# Engineering a nanobody against gamma-glutamylcyclotransferase

The target, a gamma-glutamylcyclotransferase from Mycobacteriaceae: MTARVFVYGTLKPGQHRWPALARFADGEQVDARVPGLLFDPGWGWPAAVFDPDHPEDVPGVVVAIEPDSIREALATLDDIEGVAAGLFERVLLDVGGAPCWAYHWPGPTAQFRRIPCWPPPGTG

The starting nanobody: QVQLVETGGGSVQAGDSLTLSCAASERLSDFLILGWYRQVPGKEREPVAALLVVNDSINYADSVEGRFTISRDNAKNTMYLRMSSLKPEDTAVYYCAALGLNRAGKNHLYWGQGTQVTVSS

Folding the sequences together gives this model.
């Protein structure tokens, strides 16, 4: 079971949900980009649709998790991301040639604004 | 299946208040997200307010925060958008929306028909 998670929204360092992840963090946080699209539903958090064949990518941060805490960390993140209710799906990505957990948006995107990153830039 | 019906739109003067209602054909507690969007002709539909059903956390667009309030009444299967201090730039067709599971078990965003709000200066 990998002890790495890729975060791209409110769980990133400096964002308002970071404290919930930070207490499990072990090591450096590393910037990364993962193939896919990022959307802003207008609900206060972004939604990423990951696709390894997509020419665009989603910027985010890989966070290493203390190995003895990985089950508790994933349970906490799953609750935040509404996995049990079907809001987000926890998926396994290839990030830098190694497996990494992430939260994929399985729902509709047609009415959401595409954004290059979270939080969205003001003018660019 | 799921039907959302907006009422309460109309024409008002700048500075006035107006409350929109959205009646749902199913229980509001069965949805994940309840929200309001608006659309100005020639522009994309934009989010205004959203409520996450599990814990009632709310988000507003920056342009309406402090002036608009989303709420719901589960007993009436109705959500509301109370709009105060209305400005001419709030003129739009307002849509209620709900995110919920469809028959295939996939999240689907359901929409109302829209109601016109016109704010004169």
């Amino acid at each position: 079971m990998t002890a790495r998670v890729f975060v791209y929204g409110t769980l990133k360092p400096g964002q308002h949900r970071w404290p919930a992840l930070a207490r499990f963090a072990d090591g450096e946080q590393v910037d990364a980009r993962v193939p896919g699209l990022l959307f802003d539903p207008g609900w206060g958090w972004p939604a990423a649709v990951f696709d390894p064949d997509h020419p665009e990518d989603v910027p985010g941060v890989v966070v290493a998790i203390e190995p003895d805490s990985i089950r508790e960390a994933l349970a906490t993140l799953d609750d935040i991301e509404g996995v049990a209710a079907g809001l987000f799906e926890r998926v396994l990505l290839d990030v830098g040639g190694a497996p990494c957990w992430a939260y994929h948006w399985p729902g509709p995107t047609a009415q959401f604004r595409r954004i290059p990153c979270w939080p969205p830039p003001g003018t660019g | 299946q799921v039907q959302l019906v907006e009422t309460g739109g109309g024409s008002v003067q700048a500075g006035d208040s107006l409350t929109l209602s959205c009646a749902a054909s199913e229980r509001l507690s069965d949805f994940l997200i309840l929200g309001w969007y608006r659309q100005v002709p020639g522009k994309e539909r934009e989010p205004v307010a959203a409520l996450l059903v599990v814990n009632d956390s709310i988000n507003y667009a920056d342009s309406v925060e402090g002036r608009f309030t989303i709420s719901r009444d589960n007993a009436k299967n109705t959500m509301y958008l109370r709009m105060s201090s209305l400005k001419p730039e709030d003129t739009a067709v307002y849509y209620c929306a709900a995110l919920g599971l469809n028959r295939a078990g996939k999240n689907h965003l359901y929409w109302g028909q829209g109601t016109q709000v016109t704010v004169s200066s």

The site is mostly loops, including the target's Pro41 to Trp45 and Trp105 to Pro108 stretches, along with the region around its Ala85 and Leu87. The nanobody meets it with all three binding loops (CDRs) and part of its framework. Numbering runs sequentially along each chain, not by an antibody scheme.

All structures here are computed, and every binding outcome is inferred from them without measurement. Each mutant carries one swap in the nanobody and is compared with the current lead, initially the starting sequence.

## 1. Leucine 32 to phenylalanine

Leu32, in CDR1, rests against the target's Ala85 and Leu87. The sequence containing phenylalanine here is predicted to bind far more loosely, and is discarded. Phe32 keeps Ala85 but loses Leu87, suggesting that a flat ring fits this patch less well than a branched chain.

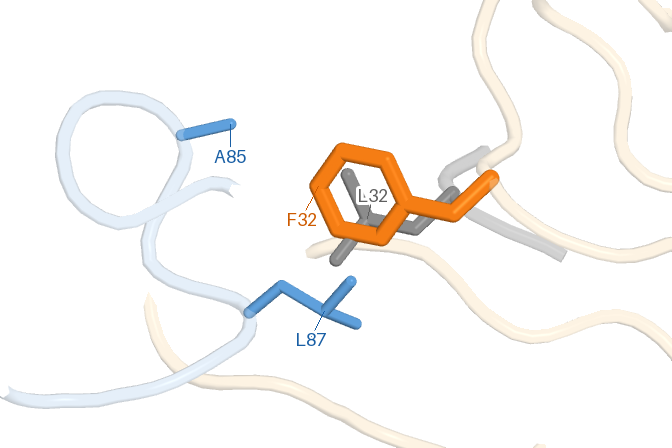
Leucine 32 (gray) to phenylalanine (orange), with the target's Ala85 and Leu87 (blue). Each close-up shows one of several predicted models, with close polar atoms joined by dashes; the text follows the consensus of the predictions, so the two can differ.

## 2. Asparagine 107 to arginine

Asn107, in CDR3, hydrogen-bonds to the backbone of the target's Gly86. Consider arginine in its place: it helps predicted binding, and this mutant becomes the current lead. Arg107 hydrogen-bonds to the target backbone at Gly86, Leu87 and Gly107, and lies against Trp105 and Pro106. The nanobody's Leu52 also gains contact with Leu87. Arginine's reach and donor-rich tip probably let it span both target segments.

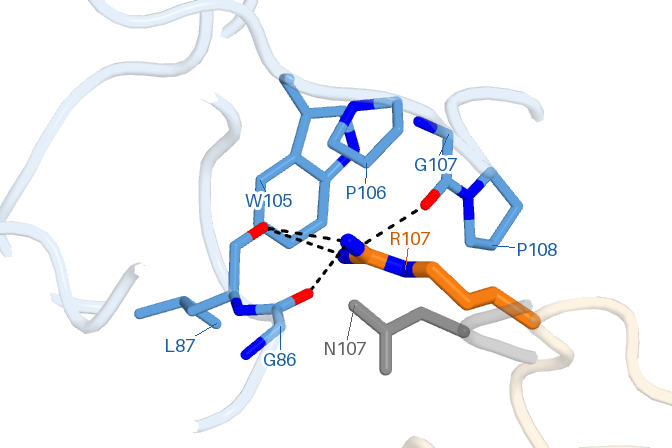
Asparagine 107 to arginine, with the target's Gly86, Leu87 and Trp105 to Pro108.

## 3. Leucine 109 to valine

In the current lead, Leu109 of CDR3 leans on the target's Gln111. With valine, modelled binding is greatly diminished, so leucine stays. Val109 only grazes the target's Pro108, and the nanobody's Asn59 loses its hydrogen bond to the Gly42 backbone. Valine is probably too short to reach Gln111.

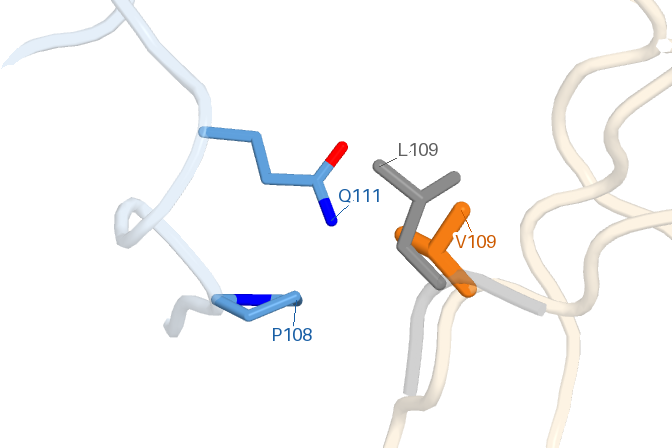
Leucine 109 to valine, with the target's Pro108 and Gln111.

## 4. Leucine 52 to asparagine

Leu52, in CDR2, touches the target's Leu87. On swapping in asparagine, predicted binding goes up, and the mutant becomes the current lead. Asn52 merely brushes the target's Trp45 and Leu87. Meanwhile, Arg107 gives up the target's Trp105 and its hydrogen bond to Gly107, but settles against Gly86 and forms a salt bridge with Glu89. The benefit may therefore be indirect.

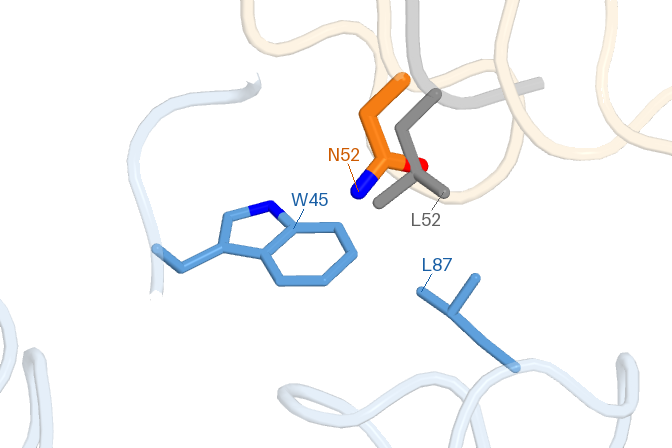
Leucine 52 to asparagine, with the target's Trp45 and Leu87.

## 5. Arginine 107 to lysine

Arg107 now hydrogen-bonds to the target's Gly86 and Leu87 backbone, contacts Pro106 and Gly107, and pairs with Glu89. The lysine mutant is expected to bind more loosely, and is dropped. Lys107 keeps the Gly86 hydrogen bond but loses the one to Leu87, along with the salt bridge. Positive charge alone apparently cannot replace arginine's broad, flat tip.

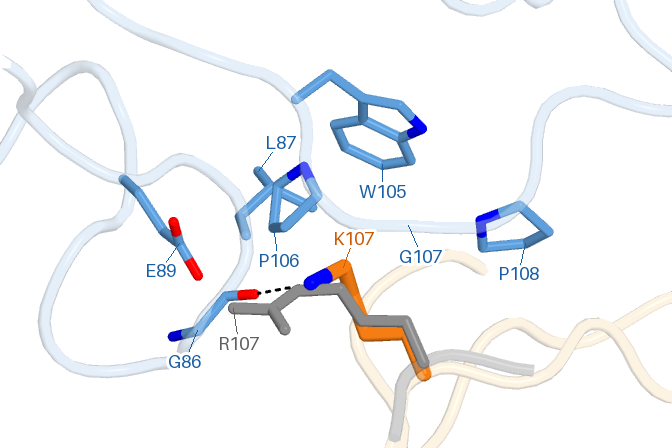
Arginine 107 to lysine, with the target's Gly86, Leu87, Glu89, Pro106 and Gly107.

## 6. Isoleucine 33 to valine

Ile33, in CDR1, sits against the target's Trp43, Trp45 and Leu87. Shortening it to valine makes little difference to predicted binding, and the current lead stands. Val33 holds both tryptophans but releases Leu87. The nanobody also loses Val54's contact with Ala85 and Arg107's hydrogen bond to Leu87, so these seem dispensable here.

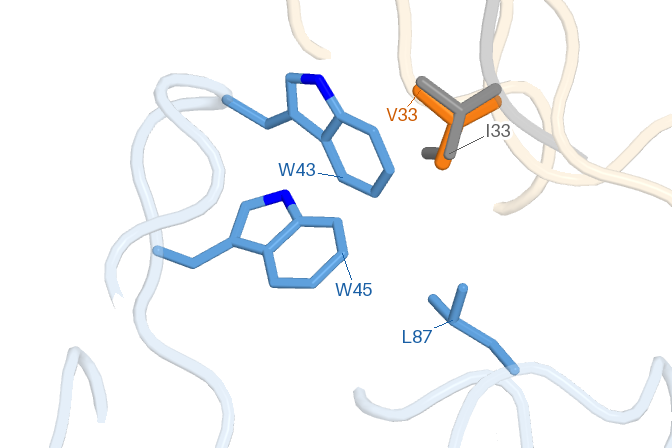
Isoleucine 33 to valine, with the target's Trp43, Trp45 and Leu87.

## 7. Leucine 101 to phenylalanine

Leu101, in CDR3, has no lasting contact with the target. In the phenylalanine mutant, computed binding is enhanced, making it the current lead. Phe101 only skims the target's Ala85 and Gly86, and Arg107 loses its hydrogen bond to Leu87. These contacts do not explain the gain.

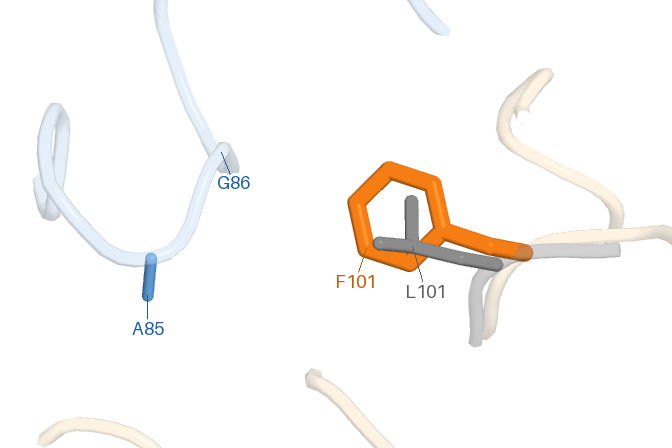
Leucine 101 to phenylalanine, with the target's Ala85 and Gly86.

## 8. Leucine 99 to phenylalanine

Leu99, in CDR3, nestles among the target's Trp43, Trp105 and Pro108. With phenylalanine, predicted binding goes down, and leucine is retained. Phe99 keeps those partners and adds Leu87, but the nanobody's Ile33 loses Trp45 and Leu87. The larger ring may gain its contact by crowding out a neighbor.

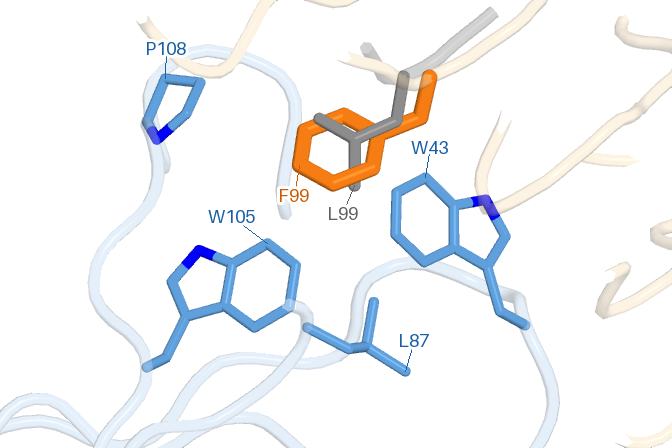
Leucine 99 to phenylalanine, with the target's Trp43, Leu87, Trp105 and Pro108.

## 9. Arginine 103 to serine

Arg103, in CDR3, does not consistently touch the target. The sequence containing serine is predicted to bind about as tightly, and is not adopted. Ser103 is equally detached, so neither length nor charge seems important here.

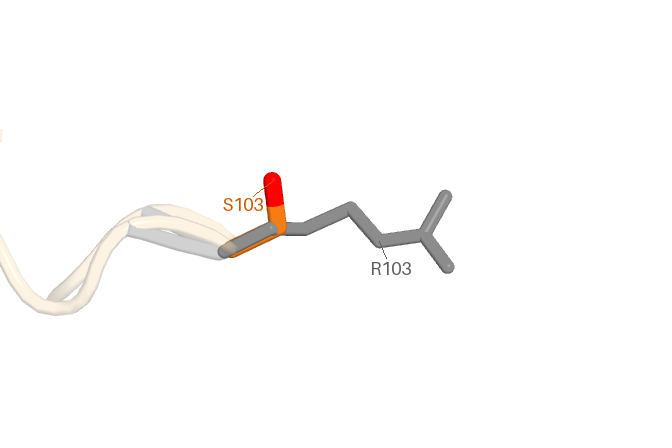
Arginine 103 to serine, with no target residue near enough to draw.

## 10. Aspartate 56 to glycine

Asp56, in CDR2, lies off the interface. Removing its side chain hardly changes modelled binding, and the current lead is kept. Gly56 finds no target partner either, and its extra flexibility appears to be tolerated.

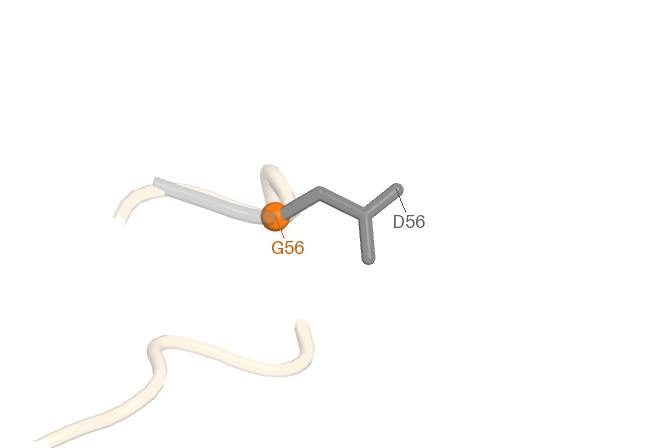
Aspartate 56 to glycine, with no target residue close by.

## 11. Arginine 107 to asparagine

Arg107 hydrogen-bonds to the target's Gly86, contacts Pro106 and Gly107, and pairs with Glu89. With the original asparagine restored, predicted binding is diminished, so arginine stays. Asn107 retains the Gly86 hydrogen bond and touches the target's Gly107, but loses Pro106 and Glu89. The nanobody's Leu109 also parts from Gln111. Asparagine probably lacks the necessary reach.

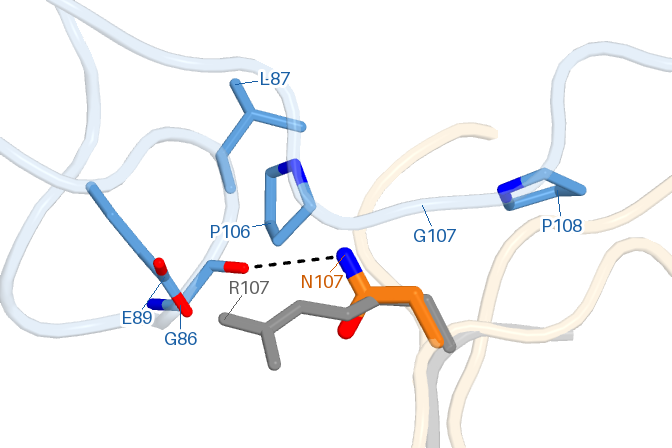
Arginine 107 to asparagine, with the target's Gly86, Glu89, Pro106 and Gly107.

## 12. Leucine 109 to valine

Leu109 still meets the target's Gln111 in the current lead, which now includes Asn52 and Phe101. With valine, expected binding goes down sharply, and the swap is rejected. Val109 again just grazes the target's Pro108, and this time the nanobody's Tyr37 loses its hydrogen bond to the Pro41 backbone. In both backgrounds, shortening this side chain seems to unsettle the hold on the Pro41 to Trp45 loop.

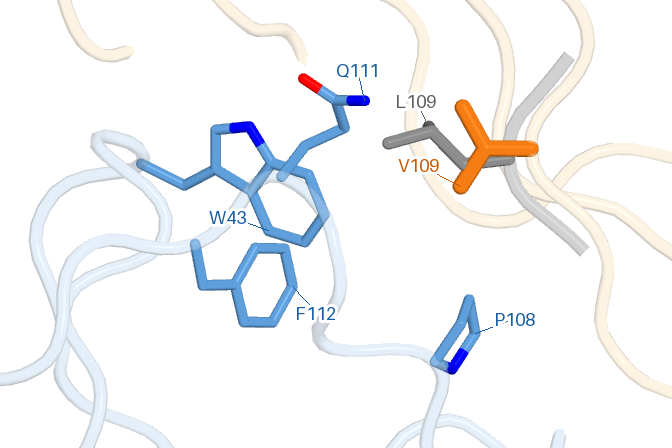
Leucine 109 to valine, with the target's Trp43, Pro108, Gln111 and Phe112.

## 13. Valine 53 to leucine

Val53, in CDR2, has no stable target partner. The leucine mutant is predicted to bind with much the same tightness, and is set aside. Leu53 also stays clear of the target, while the nanobody's Ile33 loses Trp45 at no apparent cost. That loss alone is therefore unlikely to explain mutant 8.

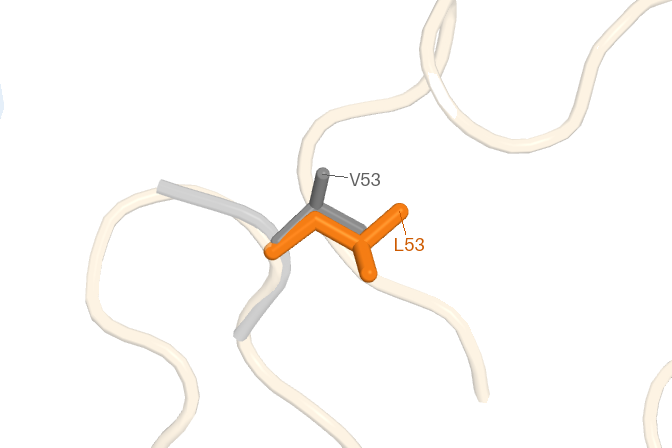
Valine 53 to leucine, with no target residue in range.

## 14. Aspartate 30 to asparagine

Asp30, in CDR1, makes no persistent contact with the target. Neutralizing it to asparagine has little effect on computed binding, and the current lead remains. Asn30 does not engage the target either, which probably explains why the charge matters so little.

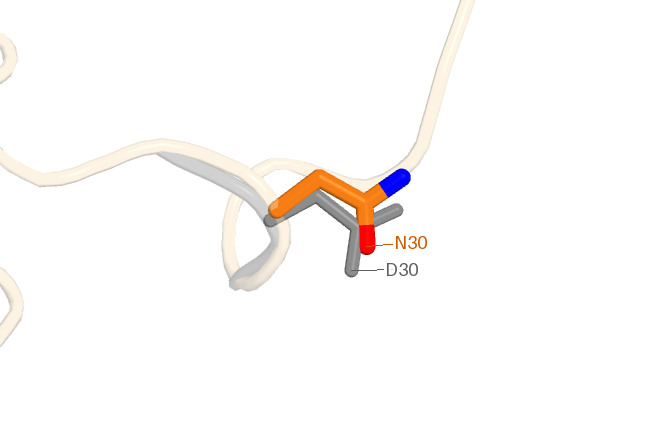
Aspartate 30 to asparagine, with no target residue nearby.

## 15. Arginine 107 to glutamine

Arg107 still links the target's Gly86, Glu89, Pro106 and Gly107. In the glutamine mutant, predicted binding is roughly preserved, and arginine is kept. Gln107 has no salt bridge, but hydrogen-bonds to the target's Gly86 and Leu87 backbone and rests on Trp105 and Gly107. Charge thus seems optional. Glutamine and arginine both combine reach, which asparagine lacks, with a flat hydrogen-bonding tip, which lysine lacks.

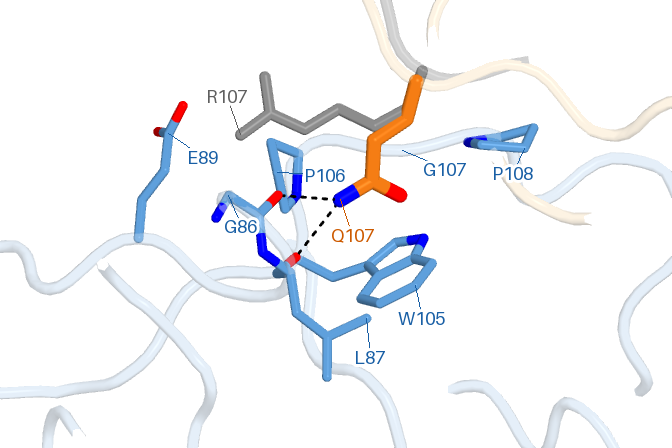
Arginine 107 to glutamine, with the target's Gly86, Leu87, Glu89, Trp105 and Gly107.

## What the target asks of a binder

The best design is mutant 7, which combines asparagine 107 to arginine, leucine 52 to asparagine and leucine 101 to phenylalanine. It is predicted to bind far better than the starting nanobody, with a confidently modelled interface.

Its sequence: QVQLVETGGGSVQAGDSLTLSCAASERLSDFLILGWYRQVPGKEREPVAALNVVNDSINYADSVEGRFTISRDNAKNTMYLRMSSLKPEDTAVYYCAALGFNRAGKRHLYWGQGTQVTVSS

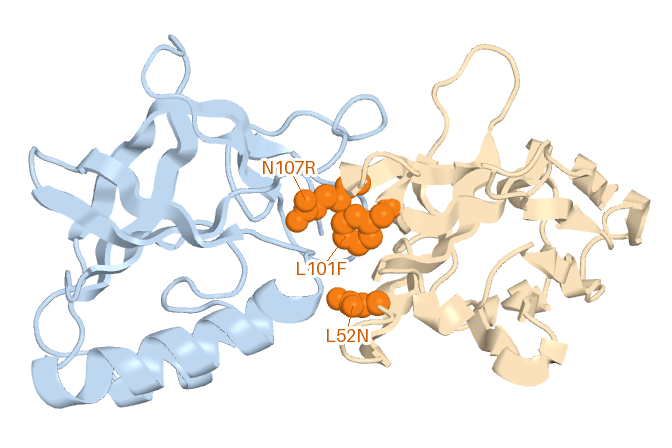
The final complex, with the target pale blue, the nanobody pale orange and the side chains that differ from the start as orange spheres.

The predictions favor aliphatic side chains on the target's nonpolar patches: Leu32 on Ala85 and Leu87, Leu99 among Trp43, Trp105 and Pro108, and isoleucine or valine at 33 on Trp43 and Trp45. They also favor Leu109 against the target's Gln111, and a long side chain with a flat hydrogen-bonding tip at 107, arginine or glutamine, facing the Gly86 backbone.

The nanobody's Tyr37, Pro47, Ala50 and Asn59 hold the target's Pro41 to Gly44 stretch, while its Val54 meets Ala85 and its Trp111 meets Gln111, though none of these was varied. Asn52 and Phe101 are favored despite little direct contact, and positions 30, 53, 56 and 103 tolerate the swaps tried.

The models argue against phenylalanine at 32 or 99, valine at 109, and lysine or asparagine at 107.